Client: What chemical problem does this site on the DUF192 domain-containing protein from Acidobacteriota pose?

Consultant: It mixes leucines and valines with charged side chains and exposed backbone. A binder has to cover the greasy parts while finding partners for any polar groups it takes away from water.

Client: Here is the target: MGASTTKKVVIDRFDRAQVKGFVNPQAMTCPTGVELLSLDGQVTIVPYEQIKVLSFVRDWEGKIVLGERREFLARPKTAGLWVELIFRDGDRLEGVVPSNLLLLDSAGYSVAPPETAGNAQRLFVPRQALRAVNVLGVVGAKKARPPRRESAQISLFPAE

And here is the starting design, a 90-residue minibinder: GEKKLKLLENDAEIFDVKAIMIDDGLLALEFESEDDDDTYFIDVFRFSDDRYNLIIVNLSKGKVLKHKIIDEEEFKELKEVFEELLKEAQ

Structure prediction before any mutation:
Amino acid sequence: MGASTTKKVVIDRFDRAQVKGFVNPQAMTCPTGVELLSLDGQVTIVPYEQIKVLSFVRDWEGKIVLGERREFLARPKTAGLWVELIFRDGDRLEGVVPSNLLLLDSAGYSVAPPETAGNAQRLFVPRQALRAVNVLGVVGAKKARPPRRESAQISLFPAE
Amino acid sequence: GEKKLKLLENDAEIFDVKAIMIDDGLLALEFESEDDDDTYFIDVFRFSDDRYNLIIVNLSKGKVLKHKIIDEEEFKELKEVFEELLKEAQ
Repeated sequence: MGASTTKKVVIDRFDRAQVKGFVNPQAMTCPTGVELLSLDGQVTIVPYEQIKVLSFVRDWEGKIVLGERREFLARPKTAGLWVELIFRDGDRLEGVVPSNLLLLDSAGYSVAPPETAGNAQRLFVPRQALRAVNVLGVVGAKKARPPRRESAQISLFPAE
Repeated sequence: GEKKLKLLENDAEIFDVKAIMIDDGLLALEFESEDDDDTYFIDVFRFSDDRYNLIIVNLSKGKVLKHKIIDEEEFKELKEVFEELLKEAQ
């Protein structure tokens, strides 16, 4: 018997439909889409190409991030890459995504939304949903070590 | 056998690979540079059929060093380099 760790989600699709249900966050990303237990009790796969944003929500009837705040008003407090996500349909959404490689999911991004208090606590955005990702900054970066001698050019790509 | 990463038009010197991932449409690498003690992150990921983001970040300083859109051929070239890095890290 598996653990009962399903979470309420709302999937906003590119065709503007919403799909409501439950997912197991530890096992939801199948090769072709997200495995969803719909409200009528059916297990379905929602294909990644149809998904614009999957929101982990407190209530299915609460507000979603795409209809609310799309930008941070100040530098985010959540550690990671502060990004602007540009969707295939041209919509834009800021968020913070993990910079730690071990937290990456090959199917998409786990995104901390700009709204600090609200119904959607976390998002999943398939990589296929995005036209571009603009990196606006890094939050929680370590301080650079003091140089041992003269600070040489610190570069992956020599400026030479 | 050198620890170089050829990125399209630039070389990068890699001292210590901390993590590497090669997956369908995804290349990711976290490493320390031999020129300093800073930790760097490279993420390459597909976001449409034949287009990929290439992102290079200095994690220690919180700075984006490069952000570029690359095509399938460029991705395949980078994948070969990442595969070689993975072999040498094992």

Consultant: All the structures and outcomes we discuss are predictions, with no measured affinities behind them. Mutations are always in the binder, and each variant is compared with the baseline, the best design so far.

Client: What does Phe31Asp do, in the second strand?

Consultant: Predicted affinity falls. Phe31 has no steady contact with the target, yet with aspartate the binder cannot be placed reliably. A charge replacing an aromatic ring may disturb the binder's own fold.

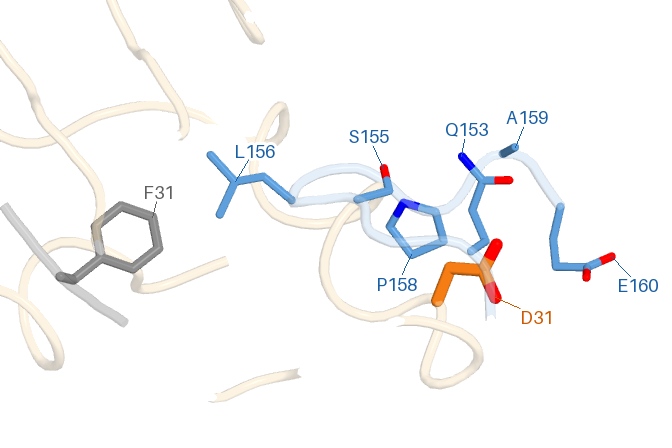
Phe31Asp overlaid on the earlier pose, with the old side chain gray, the new one orange and target residues, including Leu156 and Pro158, blue. The close-ups each come from a single predicted structure, whose polar contacts are dashed; the description keeps to bonds found in a majority of the models.

Client: What about Ala12Val, Phe45Met and Arg51Ala together?

Consultant: That variant underperforms in silico, and its docking is uncertain. Of the original residues, only Phe45 in the third strand has steady partners, the target's Tyr109, Arg127 and Val133. Losing its ring could matter, but so could the changes at loop position 12 and fourth-strand position 51.

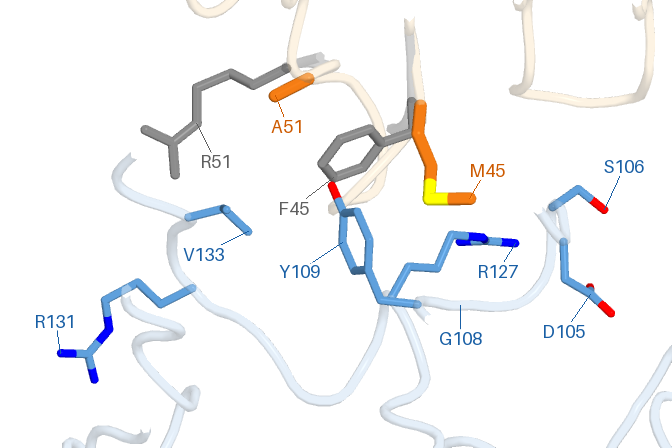
Phe45Met and Arg51Ala near target Tyr109, Arg127, Arg131 and Val133.

Client: And Asn53Ile, in the fourth strand?

Consultant: Predicted binding is weaker. Asn53 only grazes target Ala132 and Val133, and isoleucine leaves no dependable binding geometry. A small amide may suit this spot beside a target strand better than a branched hydrocarbon that cannot form hydrogen bonds.

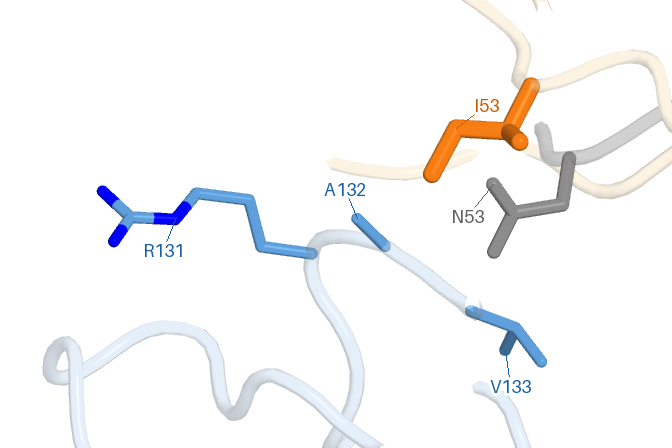
Asn53Ile beside target Arg131, Ala132 and Val133.

Client: How does Leu65Ser fare, in the fifth strand?

Consultant: Predicted affinity is about the same, so the baseline stays. The binder shifts, but neither leucine nor the small, polar serine engages the target consistently.

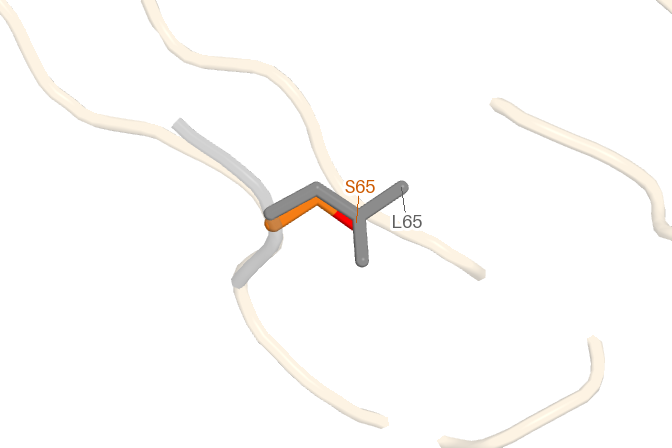
Leu65Ser, with the old binder overlaid on the new pose and no target residue close enough to draw.

Client: What happens with Asn53Arg?

Consultant: It is inferior by the score. The light touch on target Ala132 and Val133 again gives way to an uncertain complex. Since both a greasy and a charged replacement underperform, I infer that this position prefers something compact and polar.

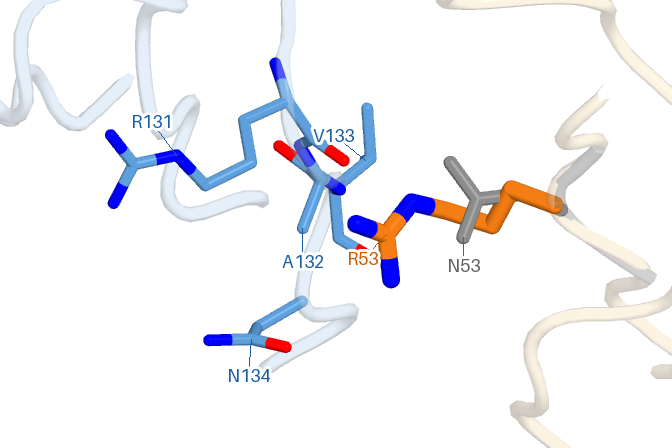
Asn53Arg overlaid on the earlier pose, near target Arg131 through Asn134.

Client: And Phe47Leu, in the third strand?

Consultant: Predicted affinity rises, and this becomes the baseline. Phenylalanine lies against target Leu130 and Arg131, whereas leucine keeps only Arg131. However, the binder moves, and its Ser48 gains a backbone-to-backbone hydrogen bond with target Leu130. The smaller side chain plausibly lets the main chains come close enough to pair.

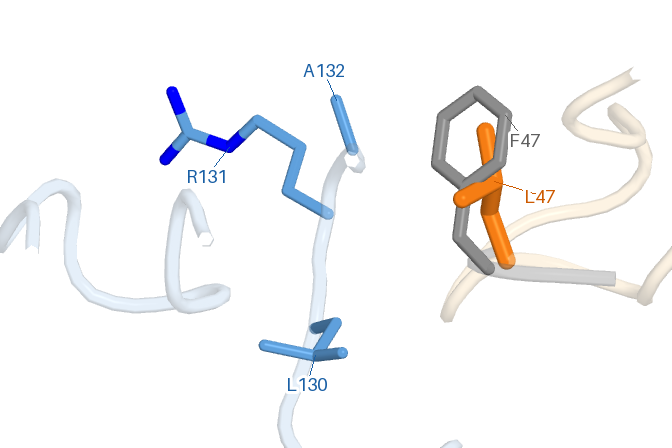
Phe47Leu by target Leu130, Arg131 and Ala132, with the old binder overlaid on the new pose.

Client: What does Phe41Met do in that same strand?

Consultant: It weakens predicted binding. Phe41 spans target Leu81, Ser99, Leu101 and Leu104, while methionine reaches only Leu81. As the pose shifts, binder Val57 loses target Leu81 and Val138, and binder Leu59 loses its backbone bond to target Lys142. New contacts with target Leu156 do not make up the difference. A broad ring seems to cover this mostly greasy patch better than a thin, flexible chain.

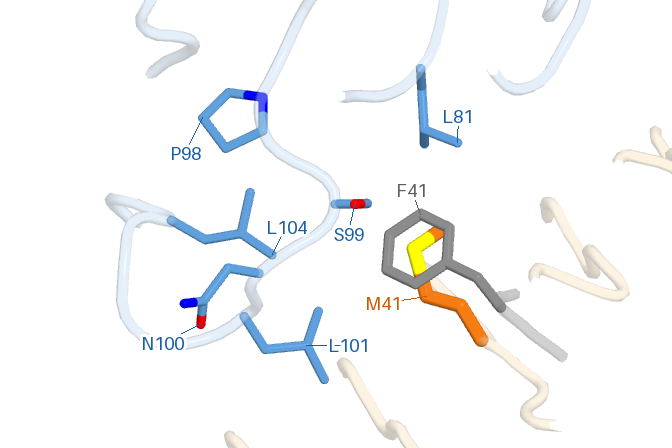
Phe41Met among target Leu81, Ser99, Leu101 and Leu104.

Client: How about Ala28Asn, in the second strand?

Consultant: It underperforms in silico. Alanine's methyl group rests on target Leu101, and with asparagine no convincing arrangement emerges. The amide is probably too large or too polar for this close hydrophobic contact.

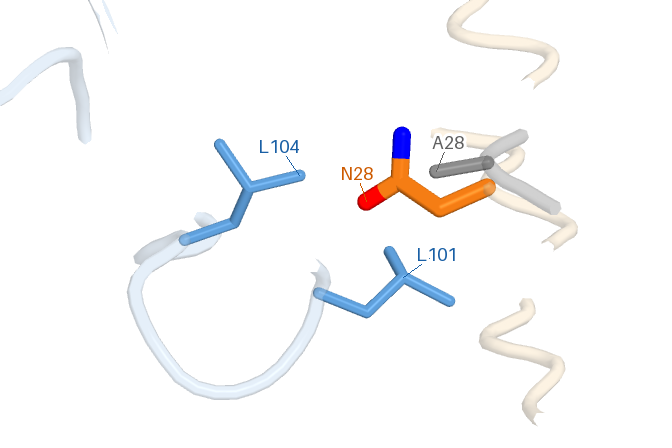
Ala28Asn facing target Leu101 and Leu104.

Client: And His67Asn, in the fifth strand?

Consultant: Predicted binding is far stronger, and the mutation is carried forward. Histidine hydrogen-bonds to the backbone of target Val133 and touches target Asn134. Asparagine keeps those interactions while adding a backbone hydrogen bond and packing at target Val135. Its amide can both donate and accept, which likely matches the NH and carbonyl groups along the target strand.

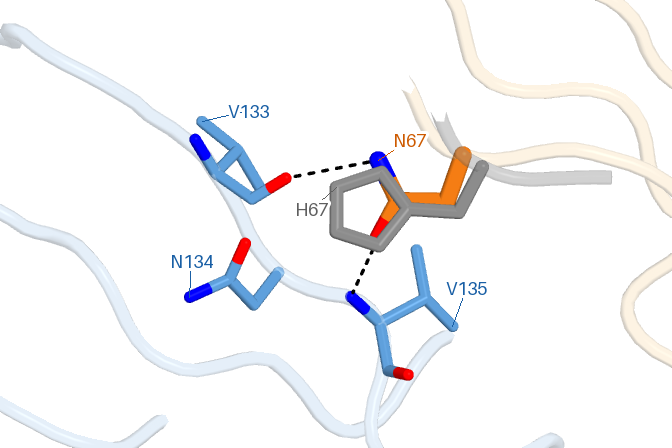
His67Asn alongside target Val133, Asn134 and Val135.

Client: What comes of the loop mutation Leu59Asp?

Consultant: Predicted affinity falls sharply. Leu59 pairs its backbone with that of target Lys142, whereas aspartate merely brushes target Ser99. Binder Asn53 and Ile55 also lose their packing against target Val133. Aspartate has the same backbone groups, so the effect is presumably indirect, perhaps through a changed loop shape or the cost of shielding a charge from water.

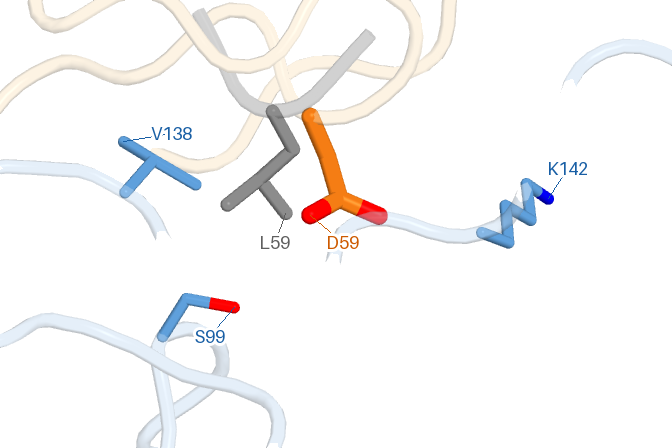
Leu59Asp near target Ser99, Val138 and Lys142.

Client: How do Asp36Thr, Phe45Met and Leu65Val do as a set?

Consultant: The variant is superior by the score, so all three join the baseline. Positions 36, in a loop, and 65 lack steady target contacts before and after. Met45 keeps target Tyr109 and Arg127 but trades target Val133 for Gly108. In the shifted pose, binder Leu26 reaches target Leu104, binder Asp43 meets target Tyr109, and binder Arg46 forms a backbone hydrogen bond to target Arg127. Asp43 gives up its salt bridge to that arginine, and binder Ile55 leaves target Val133.

Methionine's flexibility may permit this resettling, but Phe45Met also appears in an earlier variant that underperforms, and no single mutation can take the credit.

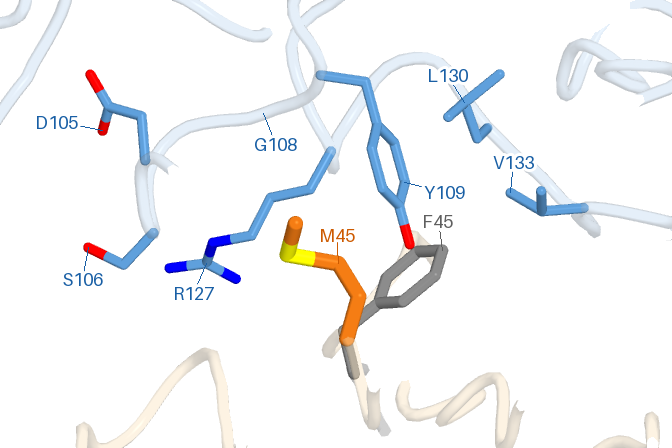
Phe45Met among target Gly108, Tyr109, Arg127 and Val133.

Client: What about Leu26Asn, Phe41Gln and Val57Leu, across strands two to four?

Consultant: Predicted binding is far weaker, with no trustworthy placement of the binder. In the baseline, Leu26 covers target Leu104 and Ser106, Phe41 covers the target's leucine patch, and Val57 meets target Leu81 and Val138. Putting amides against that greasy surface is a likely cost, though it cannot be separated from the extra bulk at 57.

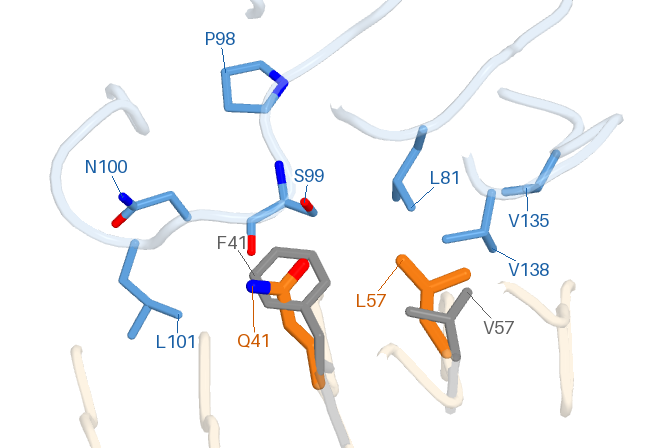
Phe41Gln and Val57Leu overlaid on the earlier pose, near target Leu81, Leu101 and Val138.

Client: And Asp37Gly, early in the third strand?

Consultant: It is level by the score and is not kept. Asp37 has no steady partner in this baseline, while glycine bonds backbone to backbone with target Arg145. Binder Glu34 does likewise with target Arg148, and binder Ser60 touches target Ala144. These added contacts do not explain the flat result.

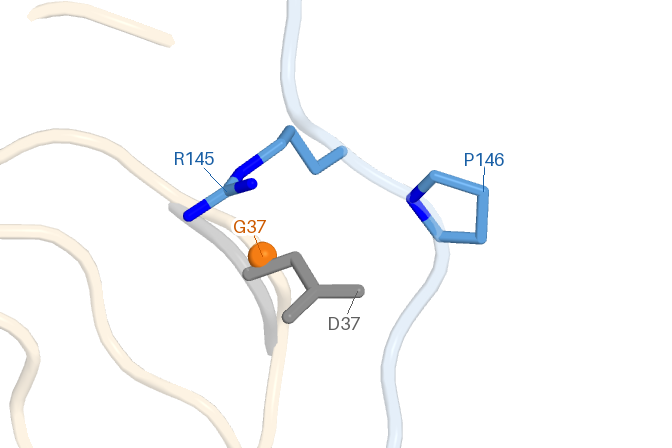
Asp37Gly by target Arg145 and Pro146, with the old binder overlaid on the new pose.

Client: What does Ala28Leu do?

Consultant: Predicted affinity falls. Leucine reaches target Leu104 as well as Leu101, but the binder moves. Its Asp24 and Gly25 gain backbone hydrogen bonds to target Arg127, while its Leu26, Asp43 and Met45 lose packing against target Leu104, Tyr109 and Gly108, respectively. Together with the asparagine result, this suggests that position 28 has little room to spare, even for a hydrophobic residue.

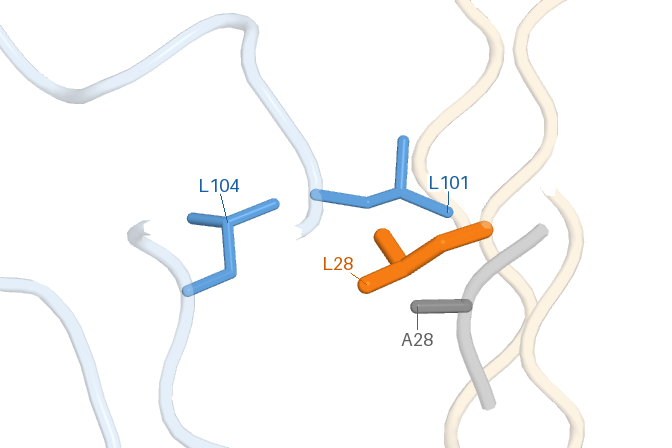
Ala28Leu facing target Leu101 and Leu104.

Client: How does Asn67Met fare?

Consultant: It underperforms by a wide margin in silico. Methionine lies against target Asn134 and Val135 but cannot reproduce the amide's hydrogen bonds to the backbone of target Val133 and Val135. Elsewhere, binder Ile55 regains target Val133, and binder Asp43 loses its packing with target Tyr109. Hydrogen bonding appears to be what matters at 67.

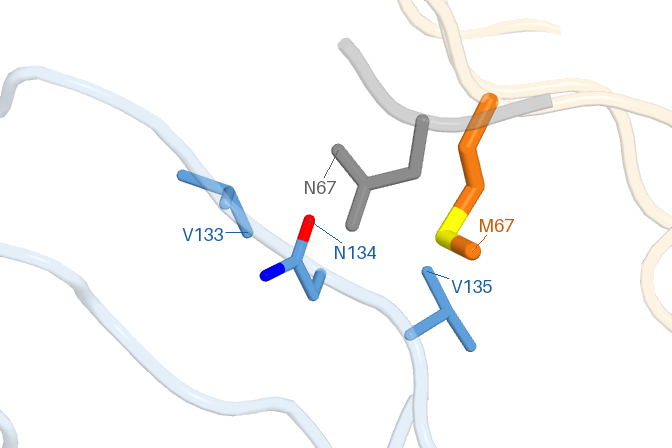
Asn67Met alongside target Val133, Asn134 and Val135.

Client: And Asn10Glu, Leu29Ala and Asp35Lys together?

Consultant: Predicted binding is essentially unchanged, and the baseline stands. Loop positions 10 and 35 make no lasting target contact, which may be why their charges matter little. Second-strand position 29 only skims target Leu101 with either residue. Binder Met21 and Phe41 pick up target Leu101 and Asn100, respectively, without evident benefit.

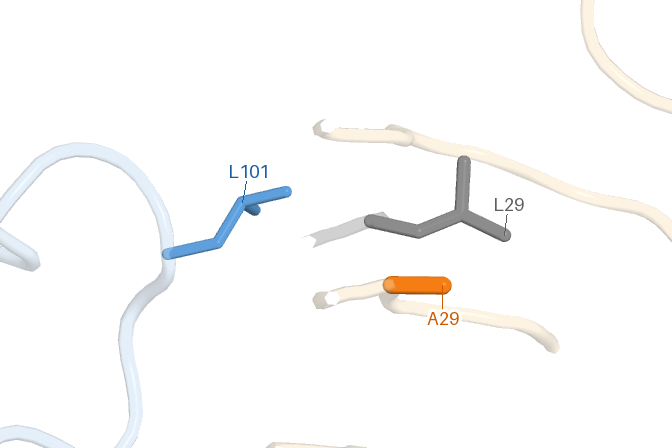
Leu29Ala near target Leu101.

Client: What about Asp37Gly with Phe41Leu and Ser48Ala?

Consultant: The variant roughly ties in silico and is not adopted. Gly37 again bonds to the backbone of target Arg145. Leu41 keeps only target Ser99, although binder Met21 reaches target Leu101 as the pose shifts. Ala48 loses serine's side-chain hydrogen bond to target Leu130 but retains the backbone pairing and the contact with target Arg88. The ring at 41 is therefore replaceable in this combination, possibly because other contacts compensate.

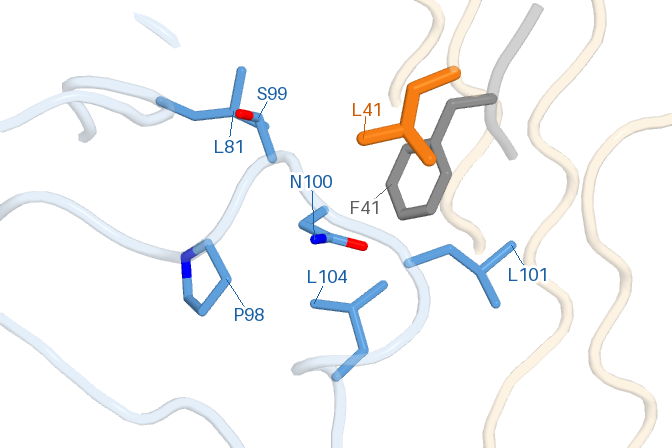
Phe41Leu among target Leu81, Ser99, Leu101 and Leu104.

Client: And Leu26Gln?

Consultant: Predicted affinity holds about steady, so leucine stays. Glutamine keeps target Ser106 but loses target Leu104, and binder Asp43 no longer packs against target Tyr109. Binder Met21 now covers target Leu104 and Ser106, which may explain why a polar residue is tolerated here.

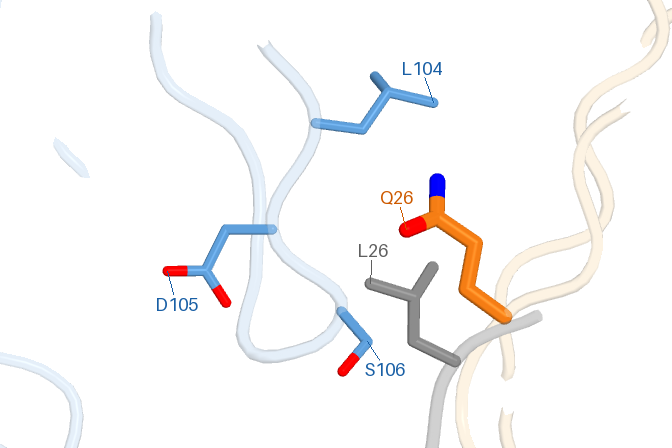
Leu26Gln beside target Leu104, Asp105 and Ser106.

Client: Which design comes out best overall?

Consultant: The one carrying Asp36Thr, Phe45Met, Phe47Leu, Leu65Val and His67Asn. Its predicted binding is far stronger than the starting design's, and its interface is modelled with confidence.

Its sequence is: GEKKLKLLENDAEIFDVKAIMIDDGLLALEFESEDTDDTYFIDVMRLSDDRYNLIIVNLSKGKVVKNKIIDEEEFKELKEVFEELLKEAQ

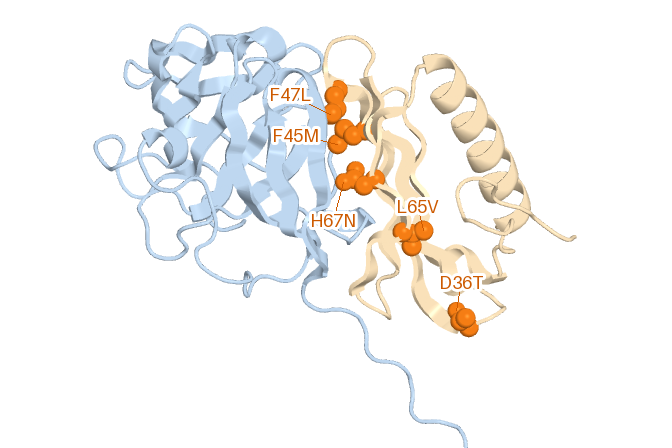
The final complex, with the target pale blue, the binder pale orange and side chains that differ from the start as orange spheres.

Client: So what does this target want from a binder?

Consultant: The predictions favor hydrogen bonds to the target's backbone from Leu130 to Val135. The clearest preference is asparagine at binder position 67, well ahead of histidine or methionine. They also favor asparagine at 53, and leucine at 47, which seems to let the backbone of 48 pair with the target.

Over target Leu81, Leu101 and Leu104, they favor closely fitted hydrophobic cover, with phenylalanine at binder position 41 and a small alanine at 28. Binder Val57 extends that cover, and binder Leu59 holds a loop against target Lys142. Methionine at 45 fits by target Tyr109 and Arg127, though its support comes only from a combination.

They disfavor extra bulk at binder position 28, methionine at 41, isoleucine or arginine at 53, aspartate at 31 or 59, and losing the amide at 67. Extra contacts alone are no guarantee of higher predicted affinity, especially when they displace the packing already there.